# A nanobody against a VapC family toxin from Hymenobacter

A phenylalanine on a β-strand marks this binding site, where it lies beside hydrophobic helix residues bordered by acidic side chains. The target is a type II toxin-antitoxin system VapC family toxin from Hymenobacter sp., and the binder is a nanobody (VHH). All structures and affinity changes described here are computational predictions rather than experimental observations.

Target sequence: MSGRFLLDTNIIIAFLGREPAVLAHLTQAEYFAISCITAGELRYGAHNSGRVEANPHRIDELLRDAIVLGYDEQTSDLYARCKINLKRKGRPINENDLWIAATAMQHGLTLVSRDNDFAATDNLSLVRW

Starting nanobody: QVQLVESGGGSVQAGGSLRLSCAASGNTGLLLAMGWFRQGPGKEREGVASIILVDGSTYYTDSVKGRFTISQDNAKNTIYLQMNSLKPEDTAMYFCAGRGFGGLLRNSEESYRYWGRGTQVTVSS

A model of the two together, with the target as the first chain:
């Protein structure tokens, strides 16, 4: 399905592992990017992992190709709104996920994630591949 | 780094055929699509044909439909352009291009990050 997506870490790992469904979705997407938080997670994971398909060299090459979105004052506002909303629901999520969700909301992107923790986040467009 | 190397260019009479090849090497796992562009004398570069590597879907510019066929051999990381019924107006430098892991518009020239050096095709009357 065509769309504009923000990809989380597990989706990138699946891409590097050549999962057919992820490859098909990416080729049909109009636009996709990752957050700088996800880039950091990928770099950390590569140094901490023995995975052949996600080694530091392959991650460096992927990140040179990728659109990597940073954060700014607008992101911080969305982060704060998301965090207080989830606190009020009794459904806090970790700090990295808050910034990823805020990045998706800021840029009008659909977050692609296999993490169930995002489900409680209001105003977040979310799909699972 | 992905490197693309074209071959198969040359001179042929109108009505003839040529088969271009483009071999990809390096970190080819980053490629989502590959294709052919061409630039004739005094003309802007234009897309000719492209193929989505995961499912084999193809696109052709109108002027080559029915005459050109793009195909792939995934085991060799290679795409081909079979060019039949060649016309003098097909004379151009043909470039292989690859779409990497970037979120730019699908099927636009700007989404093609990797480029070969080109191979000359000359079609005489």
């Amino acid at each position: 399905m065509s769309g504009r997506f923000l990809l989380d870490t597990n989706i990138i790992i699946a891409f590097l592992g050549r999962e057919p469904a992820v490859l098909a979705h990416l080729t049909q997407a109009e636009y996709f990017a990752i957050s700088c938080i996800t880039a950091g997670e990928l770099r950390y994971g590569a140094h901490n992992s023995g995975r052949v398909e996600a080694n530091p060299h392959r991650i460096d090459e992927l990140l040179r190709d990728a659109i990597v979105l940073g954060y700014d004052e607008q992101t911080s506002d969305l982060y704060a709104r998301c965090k207080i909303n989830l606190k009020r629901k009794g459904r806090p999520i970790n700090e990295n996920d808050l910034w990823i969700a805020a990045t998706a909301m800021q840029h009008g992107l659909t977050l692609v994630s296999r993490d169930n923790d995002f489900a409680a986040t209001d105003n977040l467009s979310l799909v699972r591949w | 780094q992905v490197q693309l190397v074209e071959s198969g260019g040359g001179s042929v009479q109108a009505g003839g055929s040529l088969r271009l090849s483009c071999a990809a090497s390096g970190n080819t796992g980053l490629l989502l699509a590959m294709g052919w562009f061409r630039q004739g004398p005094g003309k802007e570069r234009e897309g000719v044909a492209s193929i989505i590597l995961v499912d084999g879907s193809t696109y052709y510019t109108d002027s080559v439909k029915g005459r050109f066929t793009i195909s792939q051999d995934n085991a060799k990381n290679t795409i081909y352009l079979q060019m039949n019924s060649l016309k003098p107006e097909d004379t151009a430098m043909y470039f292989c291009a690859g779409r990497g892991f970037g979120g730019l518009l699908r099927n636009s020239e700007e989404s093609y990050r990797y480029w070969g050096r080109g191979t000359q095709v000359t079609v005489s009357s």

Numbering is sequential along each chain and follows no antibody scheme. Initially, F101 in the binder's CDR3 packs against target I12, F15, F32, L62, D65 and A66. CDR1 reaches target R18, E61 and L62, while CDR2 rests on target L23 and T27. Each round mutates the template, meaning the best design so far, and is compared with it. Mutations always refer to the binder.

## 1. L105S

Predicted affinity increases with L105S, which enters the template. The CDR3 leucine only grazes target E30, and serine similarly brushes A29 and E30. Elsewhere, binder V54 gains packing on target P20. These contacts explain little, although a small polar residue may suit this acidic loop better than a largely unused hydrophobic one.

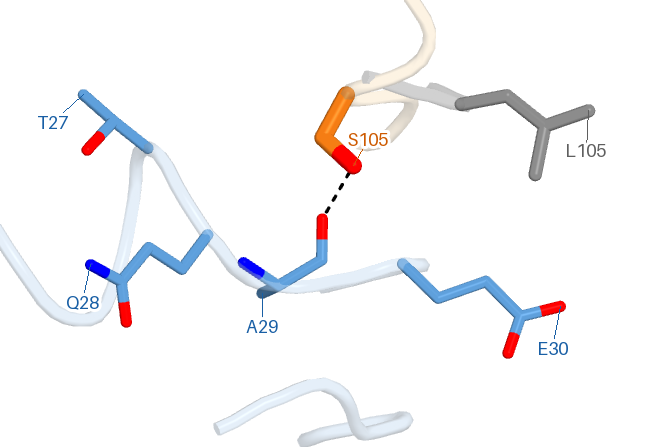
L105S beside target A29 and E30, with the old binder overlaid on the new pose, the old side chain gray, the new one orange and target residues blue. These views use one predicted model apiece and draw its polar contacts as dashes; some don't hold up in repeat predictions, and the text doesn't count them.

## 2. L30I/G102L/G103N/R113L

L30I/G102L/G103N/R113L sharply decreases predicted affinity and is discarded. In the template, L30 packs on target E61 and L62, G102 grazes target F32 and D65, G103 forms a backbone-to-backbone hydrogen bond with target F32, and R113 bonds to the target D65 backbone. The variant cannot be placed reliably on the target, and no single mutation can be blamed.

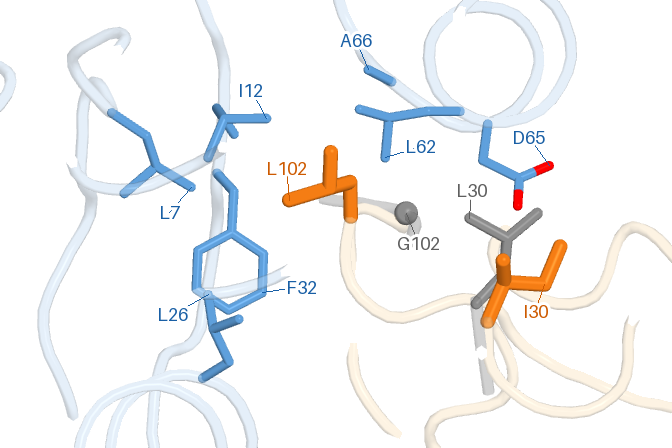
G102L and L30I with target I12, F32, L62 and D65.

## 3. I52A/V54H

The CDR2 pair I52A/V54H increases predicted affinity and is carried forward. Alanine gives up most of the isoleucine's contact with target T27. Histidine keeps the valine's packing on target L23 and A24 but trades P20 for T27, and binder L104 gains packing on target Y31. Shrinking one side chain may make room for its neighbor's ring, though neither mutation is tested alone.

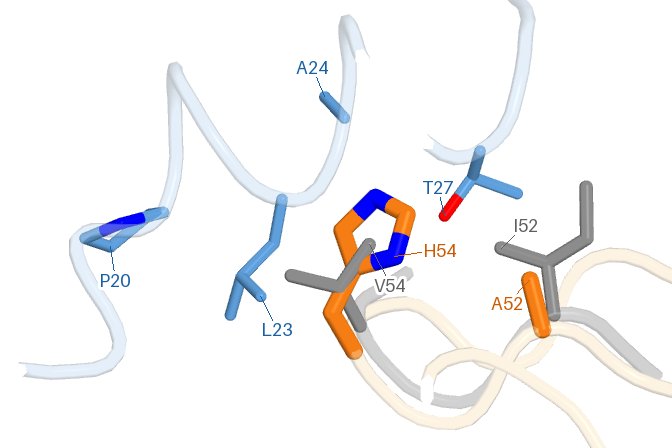
V54H and I52A with target P20, L23, A24 and T27.

## 4. G29D/L30I/L31H/S105V

With G29D/L30I/L31H/S105V, predicted affinity decreases steeply, so the template stands. D29 keeps the backbone hydrogen bond to target R18 and adds a salt bridge to target R58, while position 31 still only grazes R18. However, I30 loses the leucine's packing on target E61 and L62, V105 loses the serine's backbone bond with target E30, and binder Q1 releases E61. These losses plausibly outweigh the new charge pair.

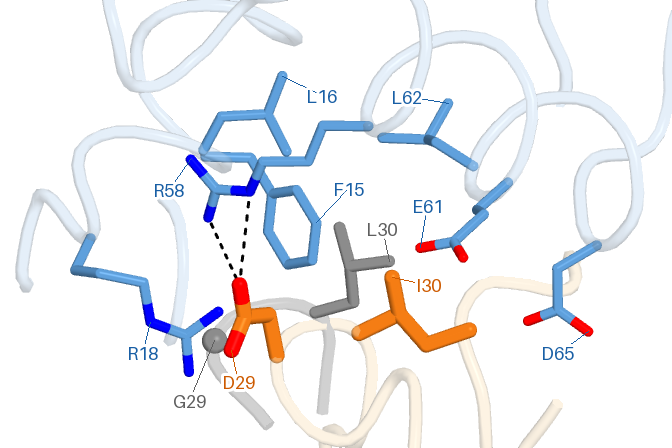
L30I and G29D with target R18, R58, E61 and L62.

## 5. R113K

R113K leaves predicted affinity essentially unchanged and is not adopted. Lysine packs on target D65 as arginine does, but lacks the hydrogen bond to its backbone. That bond therefore appears to contribute little.

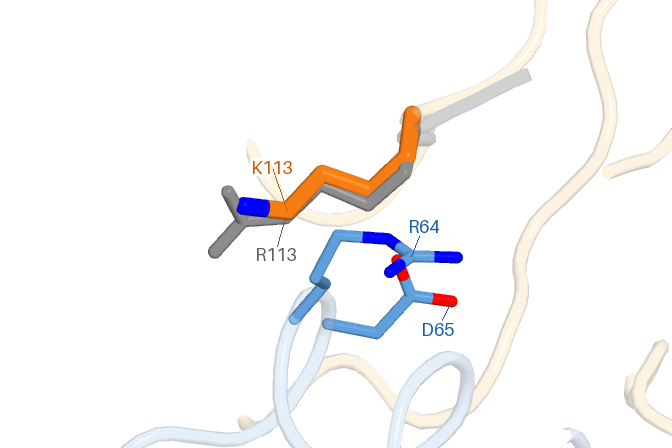
R113K beside target R64 and D65.

## 6. G103L

A decrease in predicted affinity follows G103L, and glycine stays. Its backbone bond with target F32 gives way to faint contact with Y31 and F32. Binder S105 also loses its backbone bond with target E30, and F101 loses both packing on target L26 and a backbone bond to D65. A side chain here probably disturbs the close approach of CDR3 to the target strand.

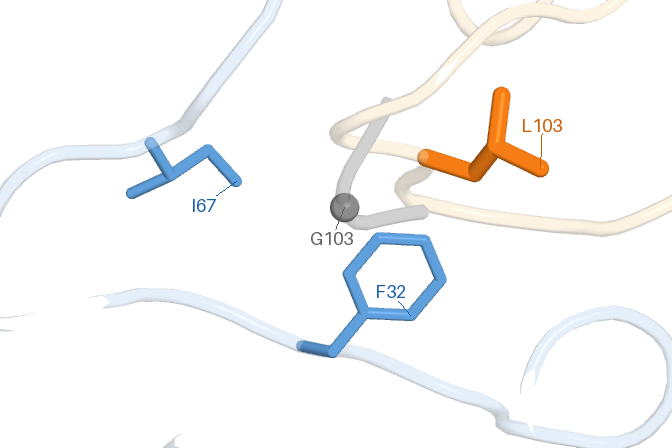
G103L with target F32 and I67.

## 7. L32F

L32F decreases predicted affinity and is dropped. The CDR1 leucine packs on target F15, L26 and F32, whereas phenylalanine exchanges L26 for T27. Binder F101 also loses L26, suggesting that the larger, rigid ring fits this hydrophobic patch less well.

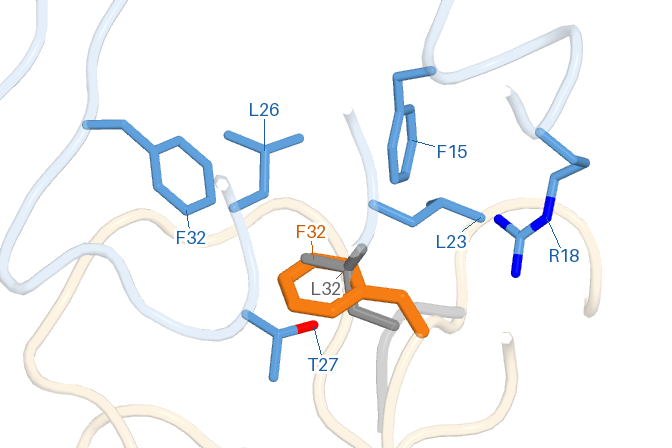
Binder mutation L32F with target F15, L26, T27 and F32.

## 8. N27S/L31V/R99W/Y114W

For N27S/L31V/R99W/Y114W, the decrease in predicted affinity is large, and none is retained. S27 still bonds to target E61 but no longer packs on it, and V31 loses a faint contact with target R18. W99 replaces hydrogen bonds to the target L26 and T27 backbone with packing on T27 and F32. W114 keeps the tyrosine's packing on target D65 but not its hydrogen bond, and binder F101 loses its backbone bond to D65. The combined loss of polar contacts is a likely cause.

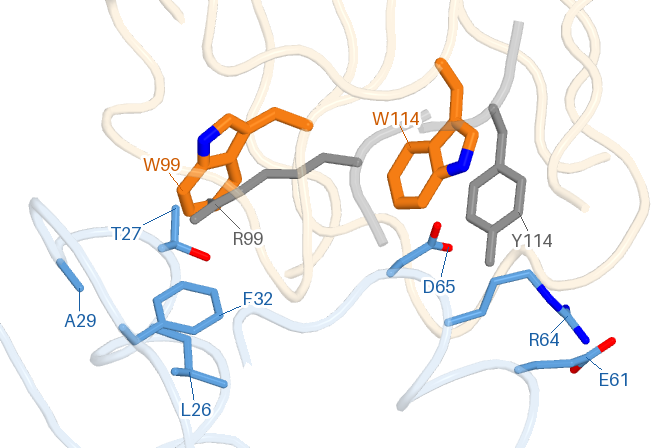
R99W and Y114W with target L26, T27, F32 and D65.

## 9. G102R

G102R increases predicted affinity and joins the template. Glycine only brushes target F32 and D65, whereas arginine hydrogen-bonds to the D65 backbone and packs on target I67. Its long aliphatic stem and polar tip seem well matched to a spot offering both a hydrophobic side chain and a backbone acceptor.

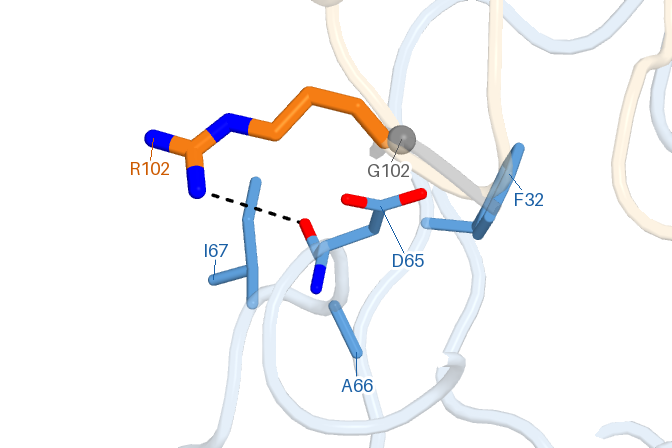
G102R with target F32, D65, A66 and I67.

## 10. Y112W

Predicted affinity increases with Y112W, and the tryptophan is kept. Neither residue contacts the target persistently. Binder R99 gains packing on target T27, but F101 loses packing on target L26 and a backbone bond with A66, and Y114 loses packing on target D65. The contacts do not explain the gain, which may reflect an indirect effect on CDR3.

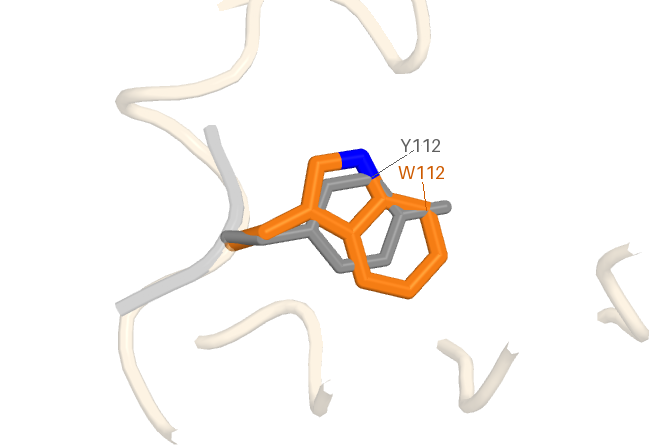
Y112W, with no target residue near enough to be drawn.

## 11. H54Y/R113H

H54Y/R113H decreases predicted affinity substantially, leaving the template unchanged. Tyrosine packs on target L23, A24 and T27 just as histidine does. H113 replaces the salt bridge to target D65 with a hydrogen bond. Binder R99 loses packing on target T27, while F101 regains contacts with target L26, D65 and A66. This mixed picture does not account for so large a loss.

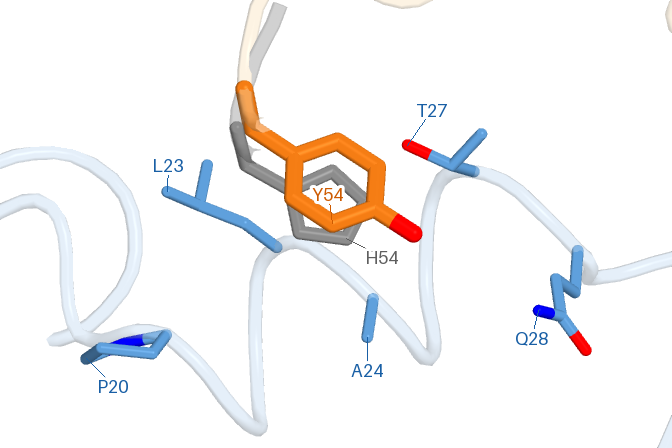
H54Y with target L23, A24 and T27.

## 12. H54K

H54K brings a large decrease in predicted affinity, so histidine remains. Lysine packs on target P20 and L23 but abandons A24 and T27, and binder R113 loses packing on target D65. A flexible, charged side chain probably suits this mostly nonpolar helix face less well than a compact ring.

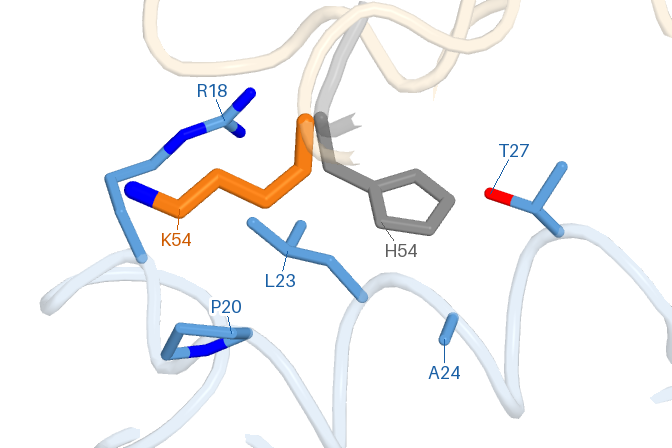
H54K with target P20, L23, A24 and T27.

## 13. S105G

Predicted affinity holds about level with S105G, and the template keeps serine. Glycine preserves the backbone bond with target E30 but loses the packing on it. Binder F101 gains a backbone bond with target A66, and R102 gains packing on target D65. Position 105 appears to work mainly through its backbone.

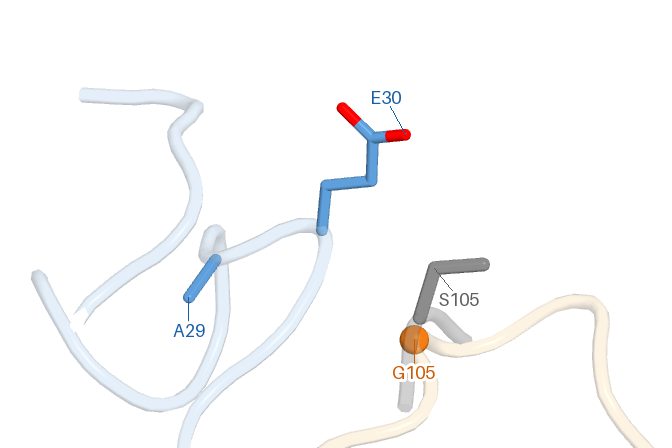
S105G beside target A29 and E30.

## 14. H54F/R102Y

H54F/R102Y decreases predicted affinity and is set aside. F54 keeps target L23 and A24 but loses T27, while Y102 keeps target I67 but loses the bond to the D65 backbone. Binder R99 and R113 also lose packing on target T27 and D65, respectively. Either mutation could be responsible.

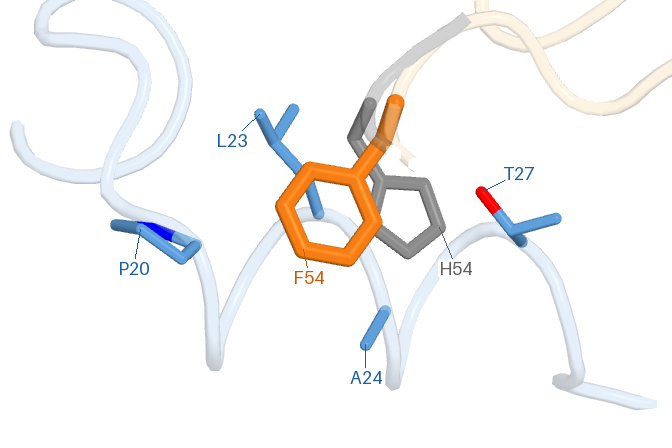
H54F with target L23, A24 and T27.

## 15. G103W

With G103W, predicted affinity decreases markedly, and glycine is retained. Tryptophan packs on target T27, E30, Y31 and F32 and bonds to the A29 backbone, but the backbone bond with F32 disappears. Binder L104 loses packing on target Y31 and R99 on T27, while hydrogen bonds around target D65 rearrange. Extensive side-chain contact apparently cannot replace the pairing with the strand.

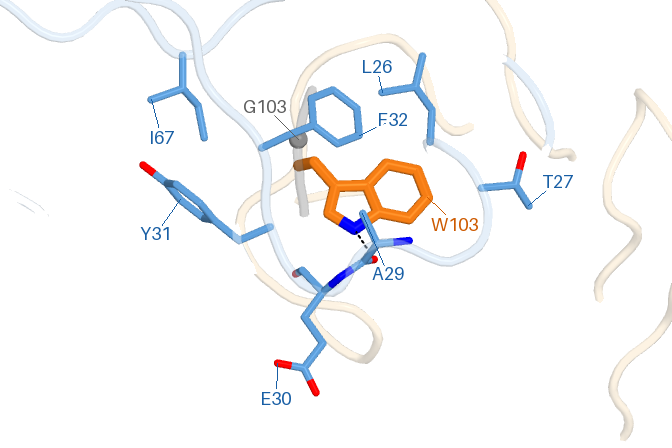
G103W with target T27, A29, E30, Y31 and F32.

## 16. G56S/F101L/S111A/R113G

G56S/F101L/S111A/R113G increases predicted affinity and becomes the template. Positions 56 and 111 make no lasting target contact before or after. L101 keeps the phenylalanine's packing on target F15, F32 and L62, drops I12 and A66, and gains a backbone bond to target D65, as does binder R102. G113 gives up the salt bridge and packing with D65.

CDR1 also shifts: binder L30 gains packing on target R58, and L32 exchanges target F32 for L23. Binder Q1 loses its bond to target E61, and N27 its packing there. The loops may settle better around the smaller leucine, but no mutation can be credited individually.

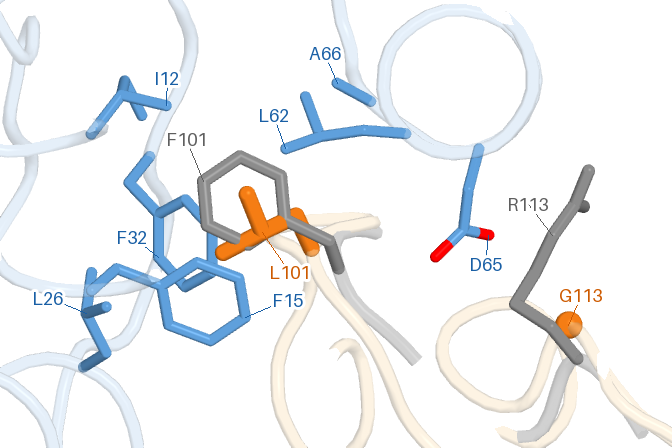
F101L and R113G with target F15, F32, L62 and D65.

## 17. G103F

A large decrease in predicted affinity accompanies G103F, which is not kept. Phenylalanine packs on target Y31 but loses the backbone bond with target F32, and binder S105 loses its bond with target E30. Added packing of binder N27, L32 and L101 on target E61, F32 and L26, respectively, does not compensate. As with leucine and tryptophan, disrupted backbone pairing is the likely reason.

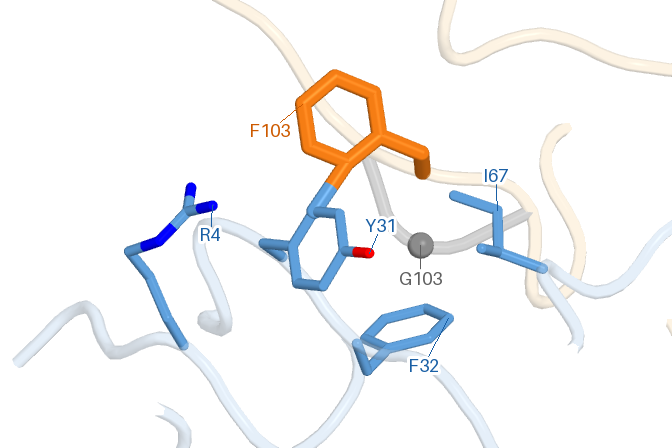
G103F with target Y31, F32 and I67.

## 18. L30G/R99L/L101N/L104Y

L30G/R99L/L101N/L104Y decreases predicted affinity greatly and is discarded. The model finds no dependable binding orientation. In the template, L30 packs on target R58, E61 and L62, L101 on F15, F32 and L62, and L104 on Y31 and I67, while R99 bonds to the target T27 backbone. Removing two central hydrophobic side chains is a plausible cause, though their effect is not isolated.

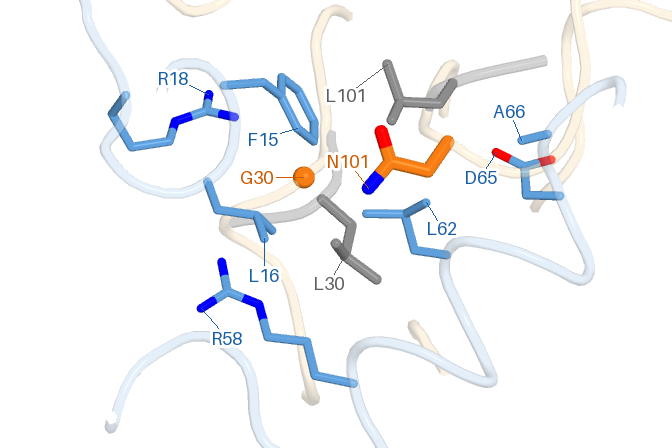
L101N and L30G, overlaid on the earlier design's pose, with target F15, R58, L62 and D65.

## The final design and what the target favors

The best design comes from round 16 and carries I52A/V54H/G56S/F101L/G102R/L105S/S111A/Y112W/R113G. Its predicted affinity is far higher than that of the starting nanobody, and its interface is modelled with confidence.

Final nanobody: QVQLVESGGGSVQAGGSLRLSCAASGNTGLLLAMGWFRQGPGKEREGVASIALHDSSTYYTDSVKGRFTISQDNAKNTIYLQMNSLKPEDTAMYFCAGRGLRGLSRNSEEAWGYWGRGTQVTVSS

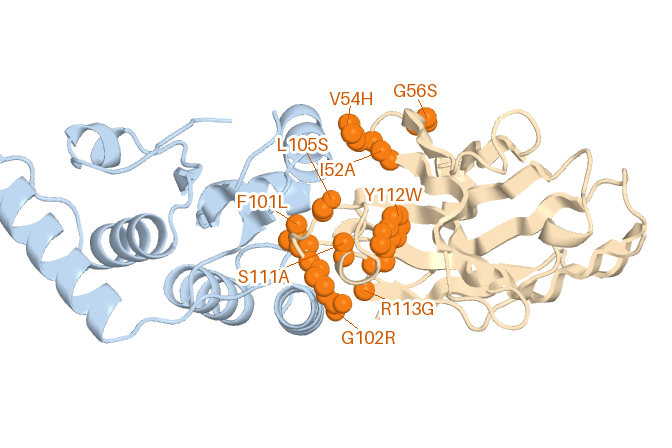
The final complex, with the target pale blue, the binder pale orange and side chains that differ from the start as orange spheres.

The predictions favor a hydrophobic center in which binder L30, L32 and L101 cover target F15, L23, L26, F32 and L62. Beside it, CDR3 pairs with the target backbone at F32 and E30. This calls for glycine at binder position 103 and works with serine or glycine at 105, while L104 between them packs on target Y31 and I67.

At the rim, the predictions favor histidine at binder position 54, with alanine at 52, against target L23, A24 and T27. They also favor arginine at 102, which in the final model forms a salt bridge with target D65. Binder N27, R99 and Y114 supply hydrogen bonds to target E61 and the T27 backbone, although their individual value is untested. Tryptophan at 112 is preferred despite making no steady contact, and position 113 need not be charged.

The changes to avoid, according to the predictions, are bulky side chains at binder position 103, phenylalanine at 32, lysine at 54, and combinations that strip the central leucines or several hydrogen bonds at once.